A tyrosine on a surface loop is the landmark of this site. Its broad aromatic ring sits among aspartates, arginines and histidines, so a binder meets greasy surface and charged groups side by side. The target is a SnoaL-like domain-containing protein from Subdoligranulum, and the starting design is a helical minibinder of 75 residues.

Target sequence: MNWKEIITAEDREQFLEAVQDLHDSCIVQAVYTPSTYVEENGAMQPINTHSQLVITLQQQILGGGRNTIDLRFEEIVLFRLFPRPPRYDSIIYDCTLLRRDGLFYWADFHTSRIDASFGSIDLSDPGKGAGTWVVAKKMFWKMEQTGWKRTPEG

Starting binder: SSEEKFKAHILSRLMELVAAGDEEGVLGALINLLGDEADVQEAYAEVKKVMATGKVDREKLKKVADLIVELIKQQ

A model of the two together, with the target as the first chain:
């Protein structure tokens, strides 16, 4: 499946509906890729112009099976990856996705943990809760069913 | 509403854990939802009262889900 960009309010609504607000999912991977590198000949290329973060989630499907959902964030302002301690529950009940002042604010926790105004919150702790969140200018998504419930007829 | 859907999800998870008698799982879920130690202990005490009855009391656990959301909002 090709990446879909979230640009409009309609895109946001389509995404949230398609992924059911990410409920019953968990993060299984996060990959941050800055655009910085050192060339093979040793030349330093230190400017992080085109950073991206890809978060991969697996979601339980009602009745059995699994979706794999990838979120790609670009032009990242700030993010926090919160590793849950061992034996702690890491289920996403419902995610938050807001757009304000040209930025996406995504969090793996429900909006009830986020002050109604992101603008009044220290971006280093945008919900006071333990959780993973991302602030970025661009967001993309894709989804693929990657597990199957065996039905009685099949 | 988004909040009612969230409460229903919390309730469903609590019922599953209480039916299994999984006290450690309840604590882990509450830490995930609430974070704050005092809030976790307050909600945990209510779930343990339900578990002590030996049955999965949906109405009492629904009240716990309501409490959890109220505790989140107060943070």
């Amino acid at each position: 499946m090709n990446w879909k960009e979230i640009i409009t309010a309609e895109d946001r609504e389509q995404f949230l509906e398609a992924v059911q607000d990410l409920h019953d999912s968990c993060i299984v991977q996060a990959v941050y890729t800055p655009s910085t590198y050192v060339e093979e000949n040793g030349a330093m290329q230190p400017i992080n112009t085109h950073s991206q973060l890809v978060i991969t989630l697996q979601q339980q499907i009602l009745g059995g099976g699994r979706n794999t959902i990838d979120l790609r964030f670009e032009e990242i302002v700030l993010f926090r990856l919160f590793p849950r301690p061992p034996r702690y529950d890491s289920i996403i009940y419902d995610c938050t996705l807001l757009r304000r002042d040209g930025l996406f604010y995504w969090a793996d926790f429900h909006t009830s943990r986020i002050d109604a105004s992101f603008g009044s919150i220290d971006l280093s702790d945008p919900g006071k809760g333990a959780g993973t969140w991302v602030v970025a200018k661009k967001m993309f998504w894709k989804m693929e069913q990657t597990g199957w419930k065996r039905t009685p007829e099949g | 509403s988004s909040e009612e859907k969230f409460k229903a999800h919390i309730l469903s998870r609590l019922m599953e854990l209480v039916a299994a008698g999984d006290e450690e799982g309840v604590l882990g879920a509450l830490i995930n939802l609430l974070g704050d130690e005092a809030d976790v202990q307050e909600a945990y005490a209510e779930v343990k009262k339900v578990m002590a009855t030996g049955k999965v009391d949906r109405e009492k656990l629904k009240k716990v889900a309501d409490l959890i959301v109220e505790l989140i909002k107060q943070q």

Every structure and binding effect described here is a computed prediction, and none comes from a laboratory measurement.

The landmark is the target's Tyr93, and in the starting model the binder's Phe6, Ile10, Arg13 and Leu33 gather around it. Binder helix 1 also reaches the target's Asp21 and His110, helix 2 follows the loop containing Tyr88 and Asp89, and the end of the chain lies by the target's Arg113. Each variant is built on the best design so far, called the template, and compared with it.

## Variant 1: Both ends of the chain

Glu3→Ala + Phe6→Met + Gln75→Arg is disfavored by the calculation. In the template, Glu3 only grazes the target's His110, Phe6 rests against Tyr93 and His110, and Gln75 hydrogen-bonds to Arg113. The variant cannot be placed reliably on the target, so its contacts are unknown. Losing a flat ring could matter, as could putting an arginine beside an arginine, but the effects cannot be separated.

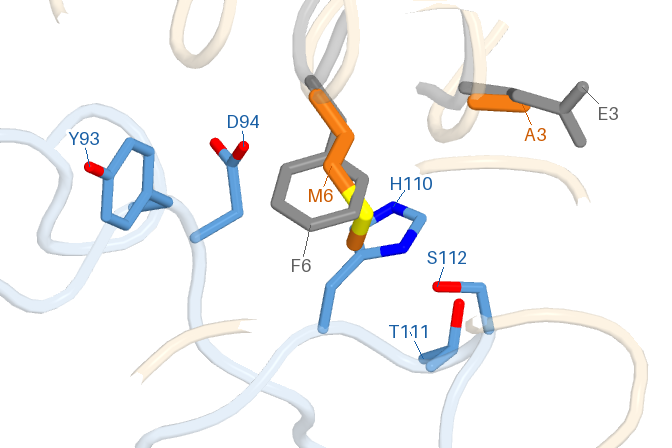
Phe6→Met and Glu3→Ala laid onto the template's pose near the target's Tyr93 and His110, with old side chains in gray, new ones in orange and target residues in blue. The close-ups each come from a single predicted structure, whose polar contacts are dashed; only those that persist from model to model count as bonds in the text.

## Variant 2: Leucine at 32

The predicted effect of Asn32→Leu is negative. The binder's Asn32, on helix 2, hydrogen-bonds to the target's Arg84 and Asp89 and to the backbone of Asp89 and Ile91. Leucine is similar in size, but its side chain can neither donate nor accept a hydrogen bond. No dependable pose emerges, plausibly because those polar groups lose their partner.

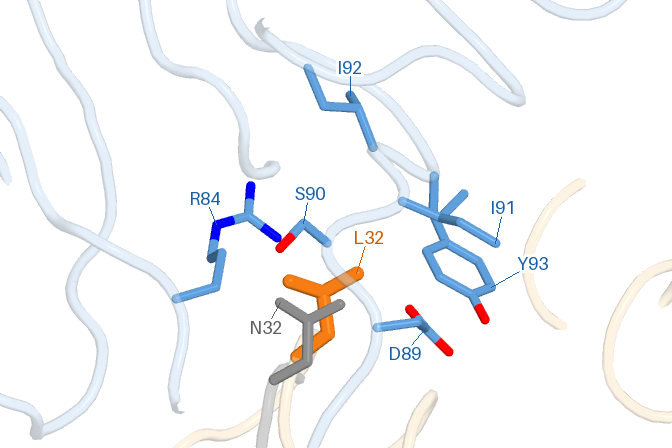
Asn32→Leu beside the target's Arg84, Asp89 and Ile91.

## Variant 3: Arginine at 32

Asn32→Arg is expected to hurt, and the binding mode again becomes uncertain. Arginine could in principle pair with the target's Asp89, but it is much longer than asparagine and brings a positive charge toward Arg84. Together with the leucine result, this suggests that the spot needs a compact side chain that both donates and accepts hydrogen bonds.

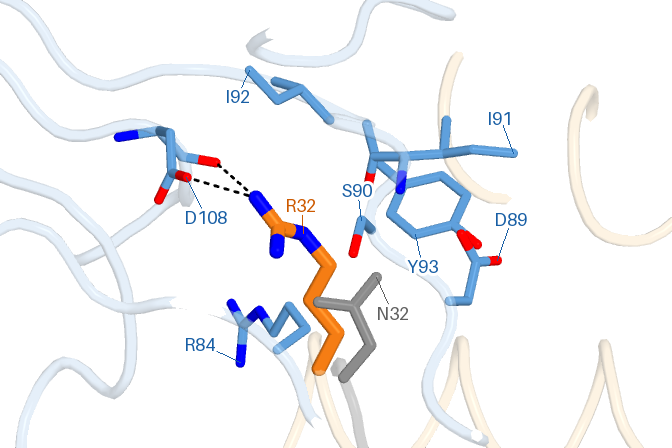
Asn32→Arg among the target's Arg84, Asp89, Ile91 and Tyr93.

## Variant 4: Glutamate at 9

His9→Glu is computed to be unfavorable. The binder's His9, on helix 1, just brushes the target's Tyr93, so there is little direct contact to lose, yet the variant finds no trustworthy pose. The new charge is a likely cause, since this part of the target already carries acidic residues such as Asp24.

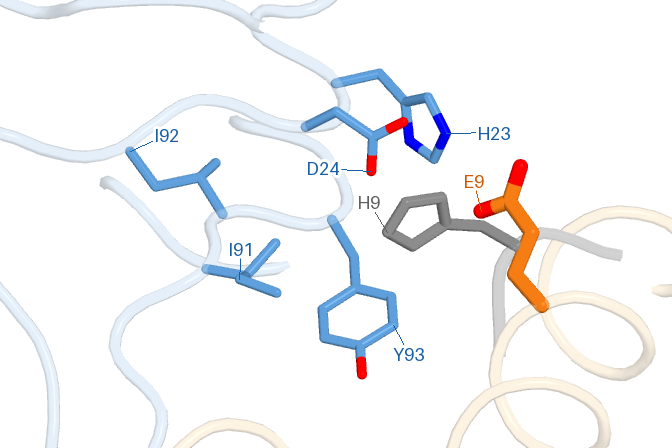
His9→Glu near the target's His23, Asp24 and Tyr93.

## Variant 5: Valine at 2

The calculation disfavors Ser2→Val. At the start of helix 1, the binder's Ser2 hydrogen-bonds to the target's His110. Valine removes the hydroxyl and adds a branched, nonpolar group. The resulting complex is too uncertain to inspect, but the loss of a polar contact is a reasonable explanation.

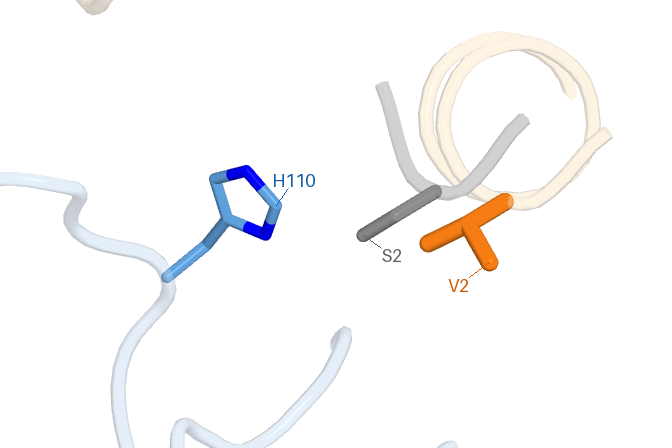
Ser2→Val next to the target's His110.

## Variant 6: Glutamine at 72

Ile72→Gln is predicted to be neutral. Ile72, on binder helix 4, lies against the target's Ser112 and Arg113, whereas the glutamine makes only glancing contact with His110. Hydrogen bonds to Arg113 from the binder's Gln75 and from the backbone of Leu33 and Leu34 also disappear. That so much can go with so little effect suggests this edge of the interface contributes modestly. The template keeps Ile72.

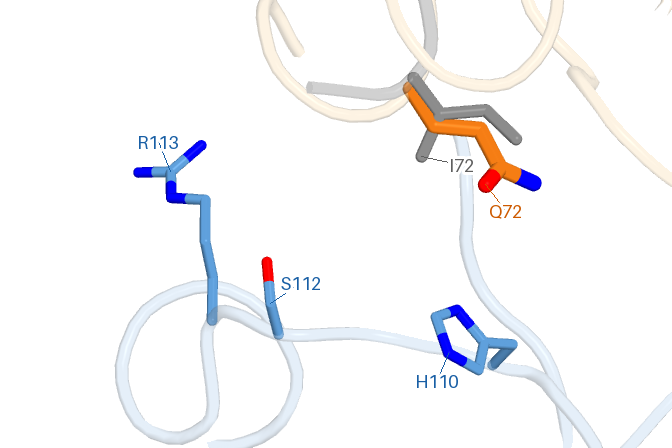
Ile72→Gln by the target's His110, Ser112 and Arg113.

## Variant 7: Tyrosines on helix 1

For His9→Tyr + Arg13→Tyr + Leu34→Ile, the predicted effect is negative. In the template, His9 skims the target's Tyr93, Arg13 forms a salt bridge with Asp89 while leaning on Ile91 and Tyr93, and the Leu34 backbone hydrogen-bonds to Arg113. The variant has no well-defined pose. Bulky rings may crowd Tyr93, and the salt bridge is no longer possible, but no single mutation can be blamed.

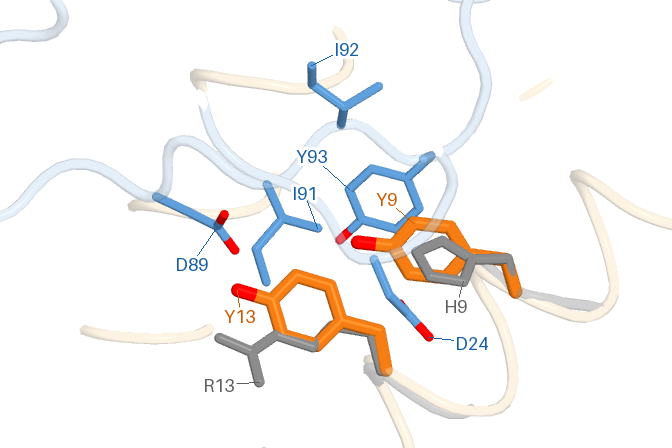
His9→Tyr and Arg13→Tyr laid onto the template's pose, with the target's Asp24, Asp89, Ile91 and Tyr93.

## Variant 8: Arginine at 9

His9→Arg is favored by the calculation. Where histidine hardly reached the target's Tyr93, arginine forms salt bridges with Asp21 and Asp94 and lies against His23 and Asp94. A long, positive side chain appears well matched to this acidic patch, which also fits the result with glutamate. This variant becomes the template, and Arg9 is carried forward.

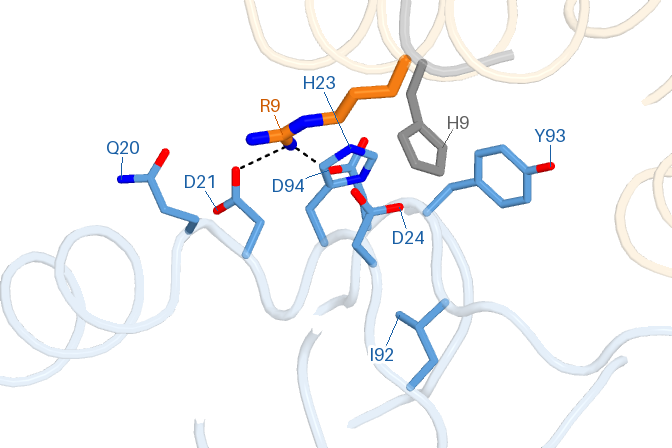
His9→Arg among the target's Asp21, His23, Tyr93 and Asp94.

## Variant 9: Positions 10, 13 and 24

Ile10→Val + Arg13→Tyr + Glu24→Gln is predicted to be deleterious. In the current template, Ile10 touches the target's Tyr93, Arg13 lies across Ile91 and Tyr93, and the binder's Glu24 forms a salt bridge with Arg87. The mutations shorten one side chain and remove the charge from the others, and no reliable pose remains. Arg13→Tyr also appeared in variant 7, which makes it a suspect, although neither variant isolates it.

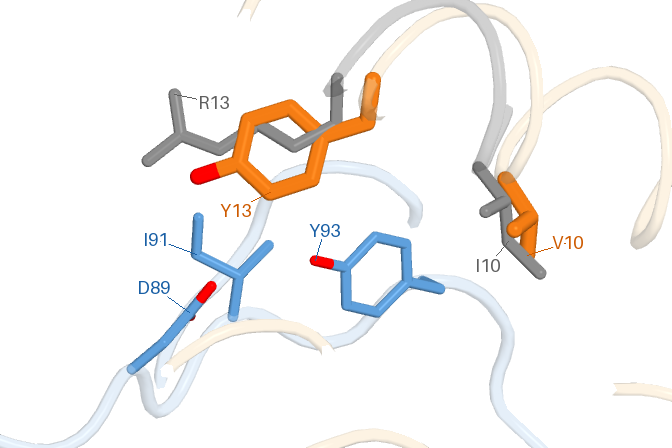
Arg13→Tyr and Ile10→Val near the target's Asp89, Ile91 and Tyr93.

## Variant 10: Arginine at 2

Ser2→Arg makes little predicted difference. The serine's hydrogen bond to the target's His110 gives way to a salt bridge with Asp21 and contact with Leu16, but the arginine also comes close to the target's like-charged Arg12. Meanwhile, the binder's Arg9 lets go of Asp94, and Ile10 loses touch with Tyr93. Gains and losses seem to cancel, and the template keeps Ser2.

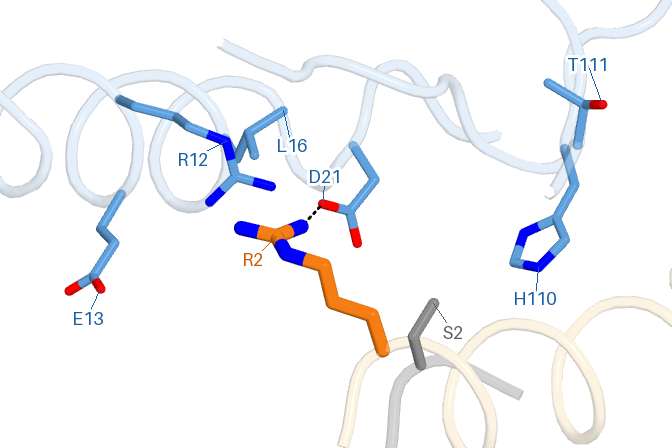
Ser2→Arg with the target's Arg12, Leu16, Asp21 and His110.

## Variant 11: Positions 9, 55 and 71

Arg9→Phe + Lys55→Glu + Leu71→Lys is computed to be strongly unfavorable. Neither Lys55, in a binder loop, nor Leu71, on helix 4, has a lasting contact with the target. Arg9 does, and phenylalanine cannot replace its salt bridges with Asp21 and Asp94. That loss is the most natural explanation, though the variant yields no credible pose and the other mutations could act through the binder's fold or overall charge.

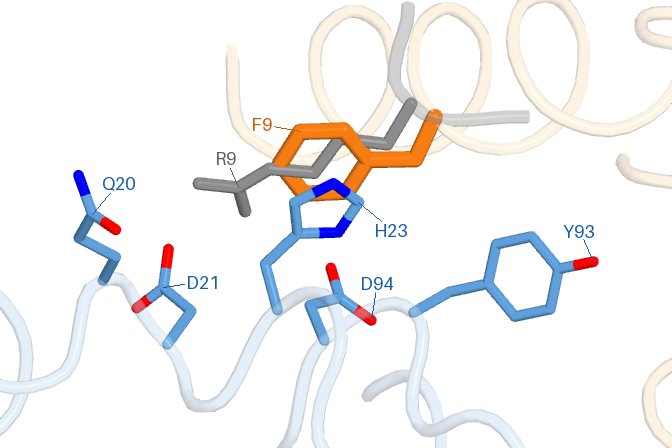
Arg9→Phe facing the target's Asp21, His23 and Asp94.

## Variant 12: Positions 2, 9 and 32

Ser2→Arg + Arg9→Leu + Asn32→His is expected to hurt badly. The mutations alter the contact with the target's His110, remove the charge that pairs with Asp21 and Asp94, and put a ring where an amide bonded to Arg84, Asp89 and the Ile91 backbone. The model cannot settle on a placement. Since Ser2→Arg alone was neutral, suspicion falls on positions 9 and 32, in unknown proportions.

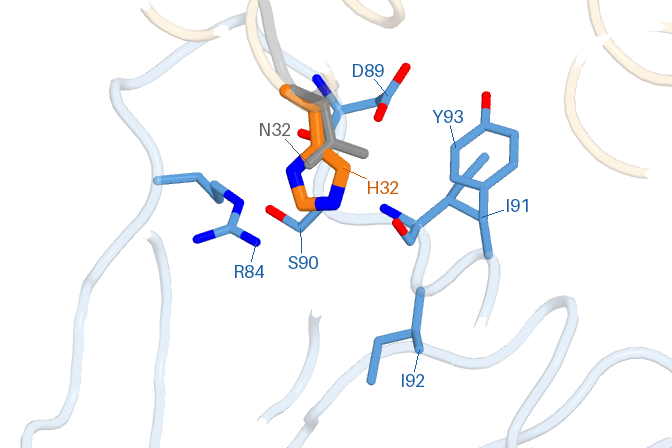
Asn32→His laid onto the template's pose, beside the target's Arg84, Asp89 and Ile91.

## Variant 13: Tyrosine at 31

Ile31→Tyr has a large positive predicted effect. Isoleucine, on binder helix 2, contacts only the target's Tyr88, while tyrosine spreads across both Arg87 and Tyr88. An aromatic ring is a good partner for another ring and for the flat end of an arginine, which may explain the gain.

The binder's Gly28 also acquires a backbone-to-backbone hydrogen bond with Asp89, suggesting a snugger fit against the loop. The salt bridge from the binder's Glu24 to Arg87 is lost, apparently an affordable price. Tyr31 joins Arg9 in the new template.

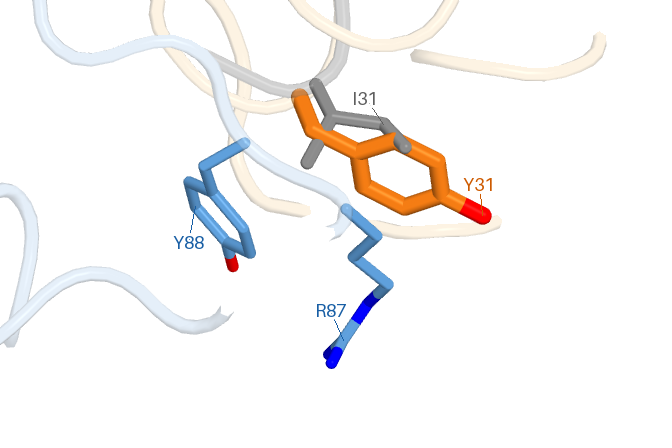
Ile31→Tyr against the target's Arg87 and Tyr88.

## Variant 14: Positions 2, 16 and 71

Ser2→Arg + Glu16→Met + Leu71→Lys is predicted to be beneficial. Arg2 adopts a different position from the one in variant 10. Replacing the serine's hydrogen bond to the target's His110, it lies along that ring and hydrogen-bonds to Thr96 and the backbone of Cys95 and Thr111. Binder positions 16 and 71 have no persistent target contact before or after.

Elsewhere, the binder's Asp36 now touches the target's Lys128 but approaches the like-charged Asp125. Arg9 loses its hold on Asp94, and the Leu33 backbone loses its bond to Arg113. Arg2 offers the most visible explanation for the gain, but it was neutral on an earlier template and is not isolated here. All three mutations are carried forward.

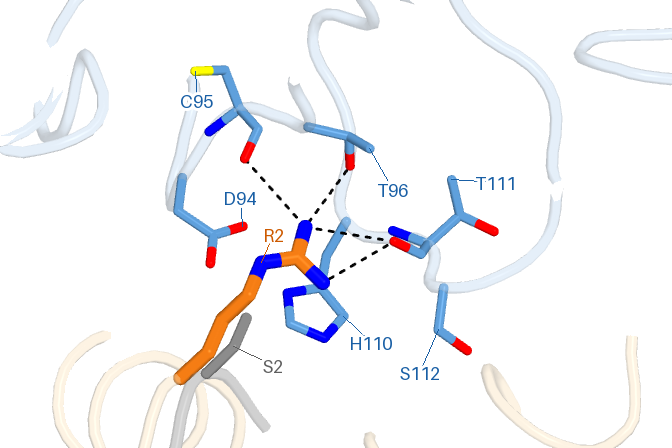
Ser2→Arg among the target's Cys95, Thr96, His110 and Thr111.

## Variant 15: Leucine at 2

Arg2→Leu is disfavored by the calculation. Leucine still lies against the target's His110, but the hydrogen bonds to Thr96 and the backbone of Cys95 and Thr111 vanish. The binder's Asp36 is relieved of its closeness to Asp125, which evidently does not compensate. As with valine earlier, a purely nonpolar side chain seems to leave the polar groups here unserved.

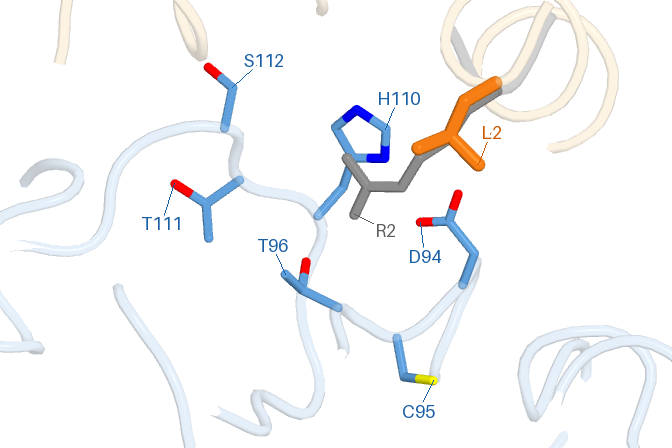
Arg2→Leu near the target's Cys95, Thr96, His110 and Thr111.

## Variant 16: Tryptophan at 31

The calculation is essentially indifferent to Tyr31→Trp. Tryptophan covers the target's Arg87 and Tyr88 just as tyrosine does. The broad aromatic face therefore seems to be what counts, with no evident need for the hydroxyl and no reward for a larger ring. The template retains Tyr31.

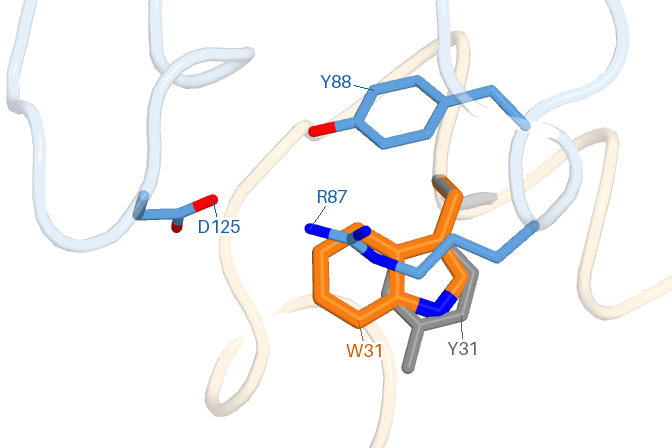
Tyr31→Trp over the target's Arg87 and Tyr88.

## Variant 17: Leucine at 13

Arg13→Leu is computed to be unfavorable. In this template, Arg13 rests on the target's Tyr93 and forms its salt bridge with Asp24. Leucine keeps the ring contact but cannot make the bridge. The binder's Phe6, Arg9 and Ile10 all lose contact with Tyr93 as well, while Asn32 gains it. Arginine may thus help hold helix 1 in place around the tyrosine, which would also fit both variants containing Arg13→Tyr.

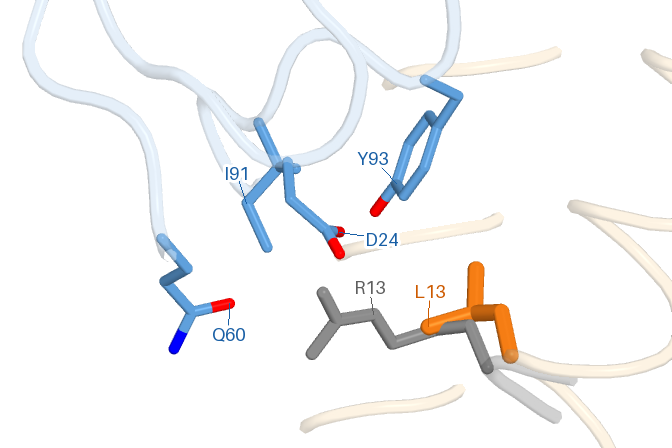
Arg13→Leu by the target's Asp24, Ile91 and Tyr93.

## Variant 18: Threonine at 6

The predicted effect of Phe6→Thr is strongly negative. The phenylalanine ring contacts the target's Tyr93, Asp94 and His110, whereas threonine offers only a hydrogen bond to Asp94. The binder's Arg9 regains its salt bridge with Asp94, and Arg2 trades its bond to the Thr111 backbone for one to His110, but Lys5 loses its salt bridge with Asp21. The new polar contacts apparently cannot replace a ring filling the space between Tyr93 and His110.

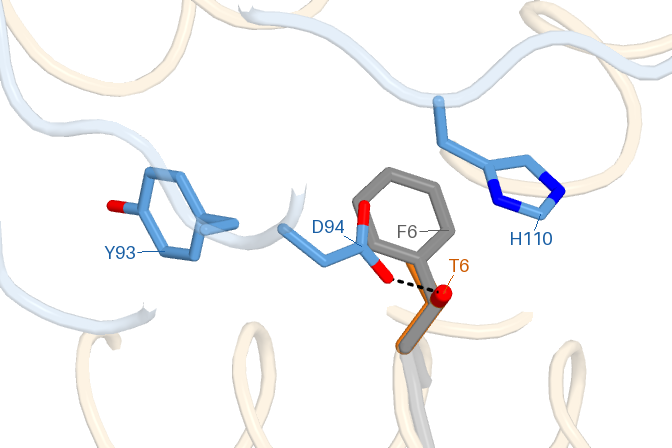
Phe6→Thr beside the target's Tyr93, Asp94 and His110.

## What this target wants

The best design overall is variant 14, carrying Ser2→Arg + His9→Arg + Glu16→Met + Ile31→Tyr + Leu71→Lys. The calculation strongly favors it over the starting binder and models its interface with confidence.

Final binder: SREEKFKARILSRLMMLVAAGDEEGVLGALYNLLGDEADVQEAYAEVKKVMATGKVDREKLKKVADLIVEKIKQQ

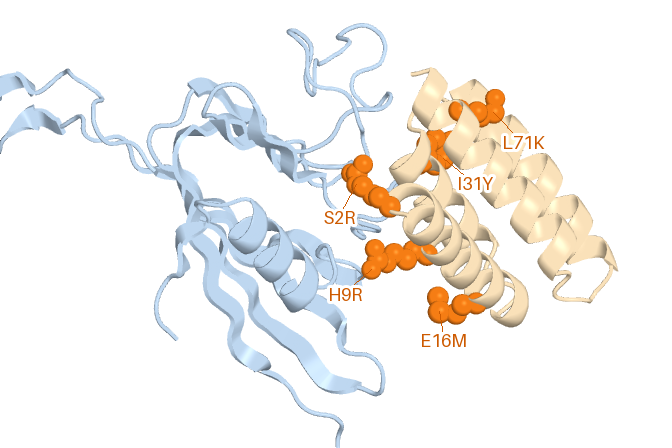
The whole final complex, with the target in pale blue, the binder in pale orange and side chains that differ from the start as orange spheres.

The predictions favor nonpolar packing around the target's Tyr93, led by the aromatic ring of the binder's Phe6 and supported by Ile10 and Leu33. Around this core they favor long, positive side chains, with Arg9 facing the target's Asp21 and Arg13 facing Asp24. Lys5 also pairs with Asp21, though it was never varied. At binder position 2, arginine reaches Thr96 and nearby backbone, and is preferred to leucine.

On helix 2, the predictions favor an aromatic residue at 31, either tyrosine or tryptophan, to cover the target's Arg87 and Tyr88. Next to it, they favor keeping the small amide of Asn32 for Arg84, Asp89 and the Ile91 backbone. The contacts around the target's Arg113 look more dispensable.

The changes to avoid, according to the calculation, are a small polar residue at binder position 6, an acid at 9, leucine or arginine at 32, and nonpolar side chains in place of the polar contacts at 2 and 13, and probably at 9 as well.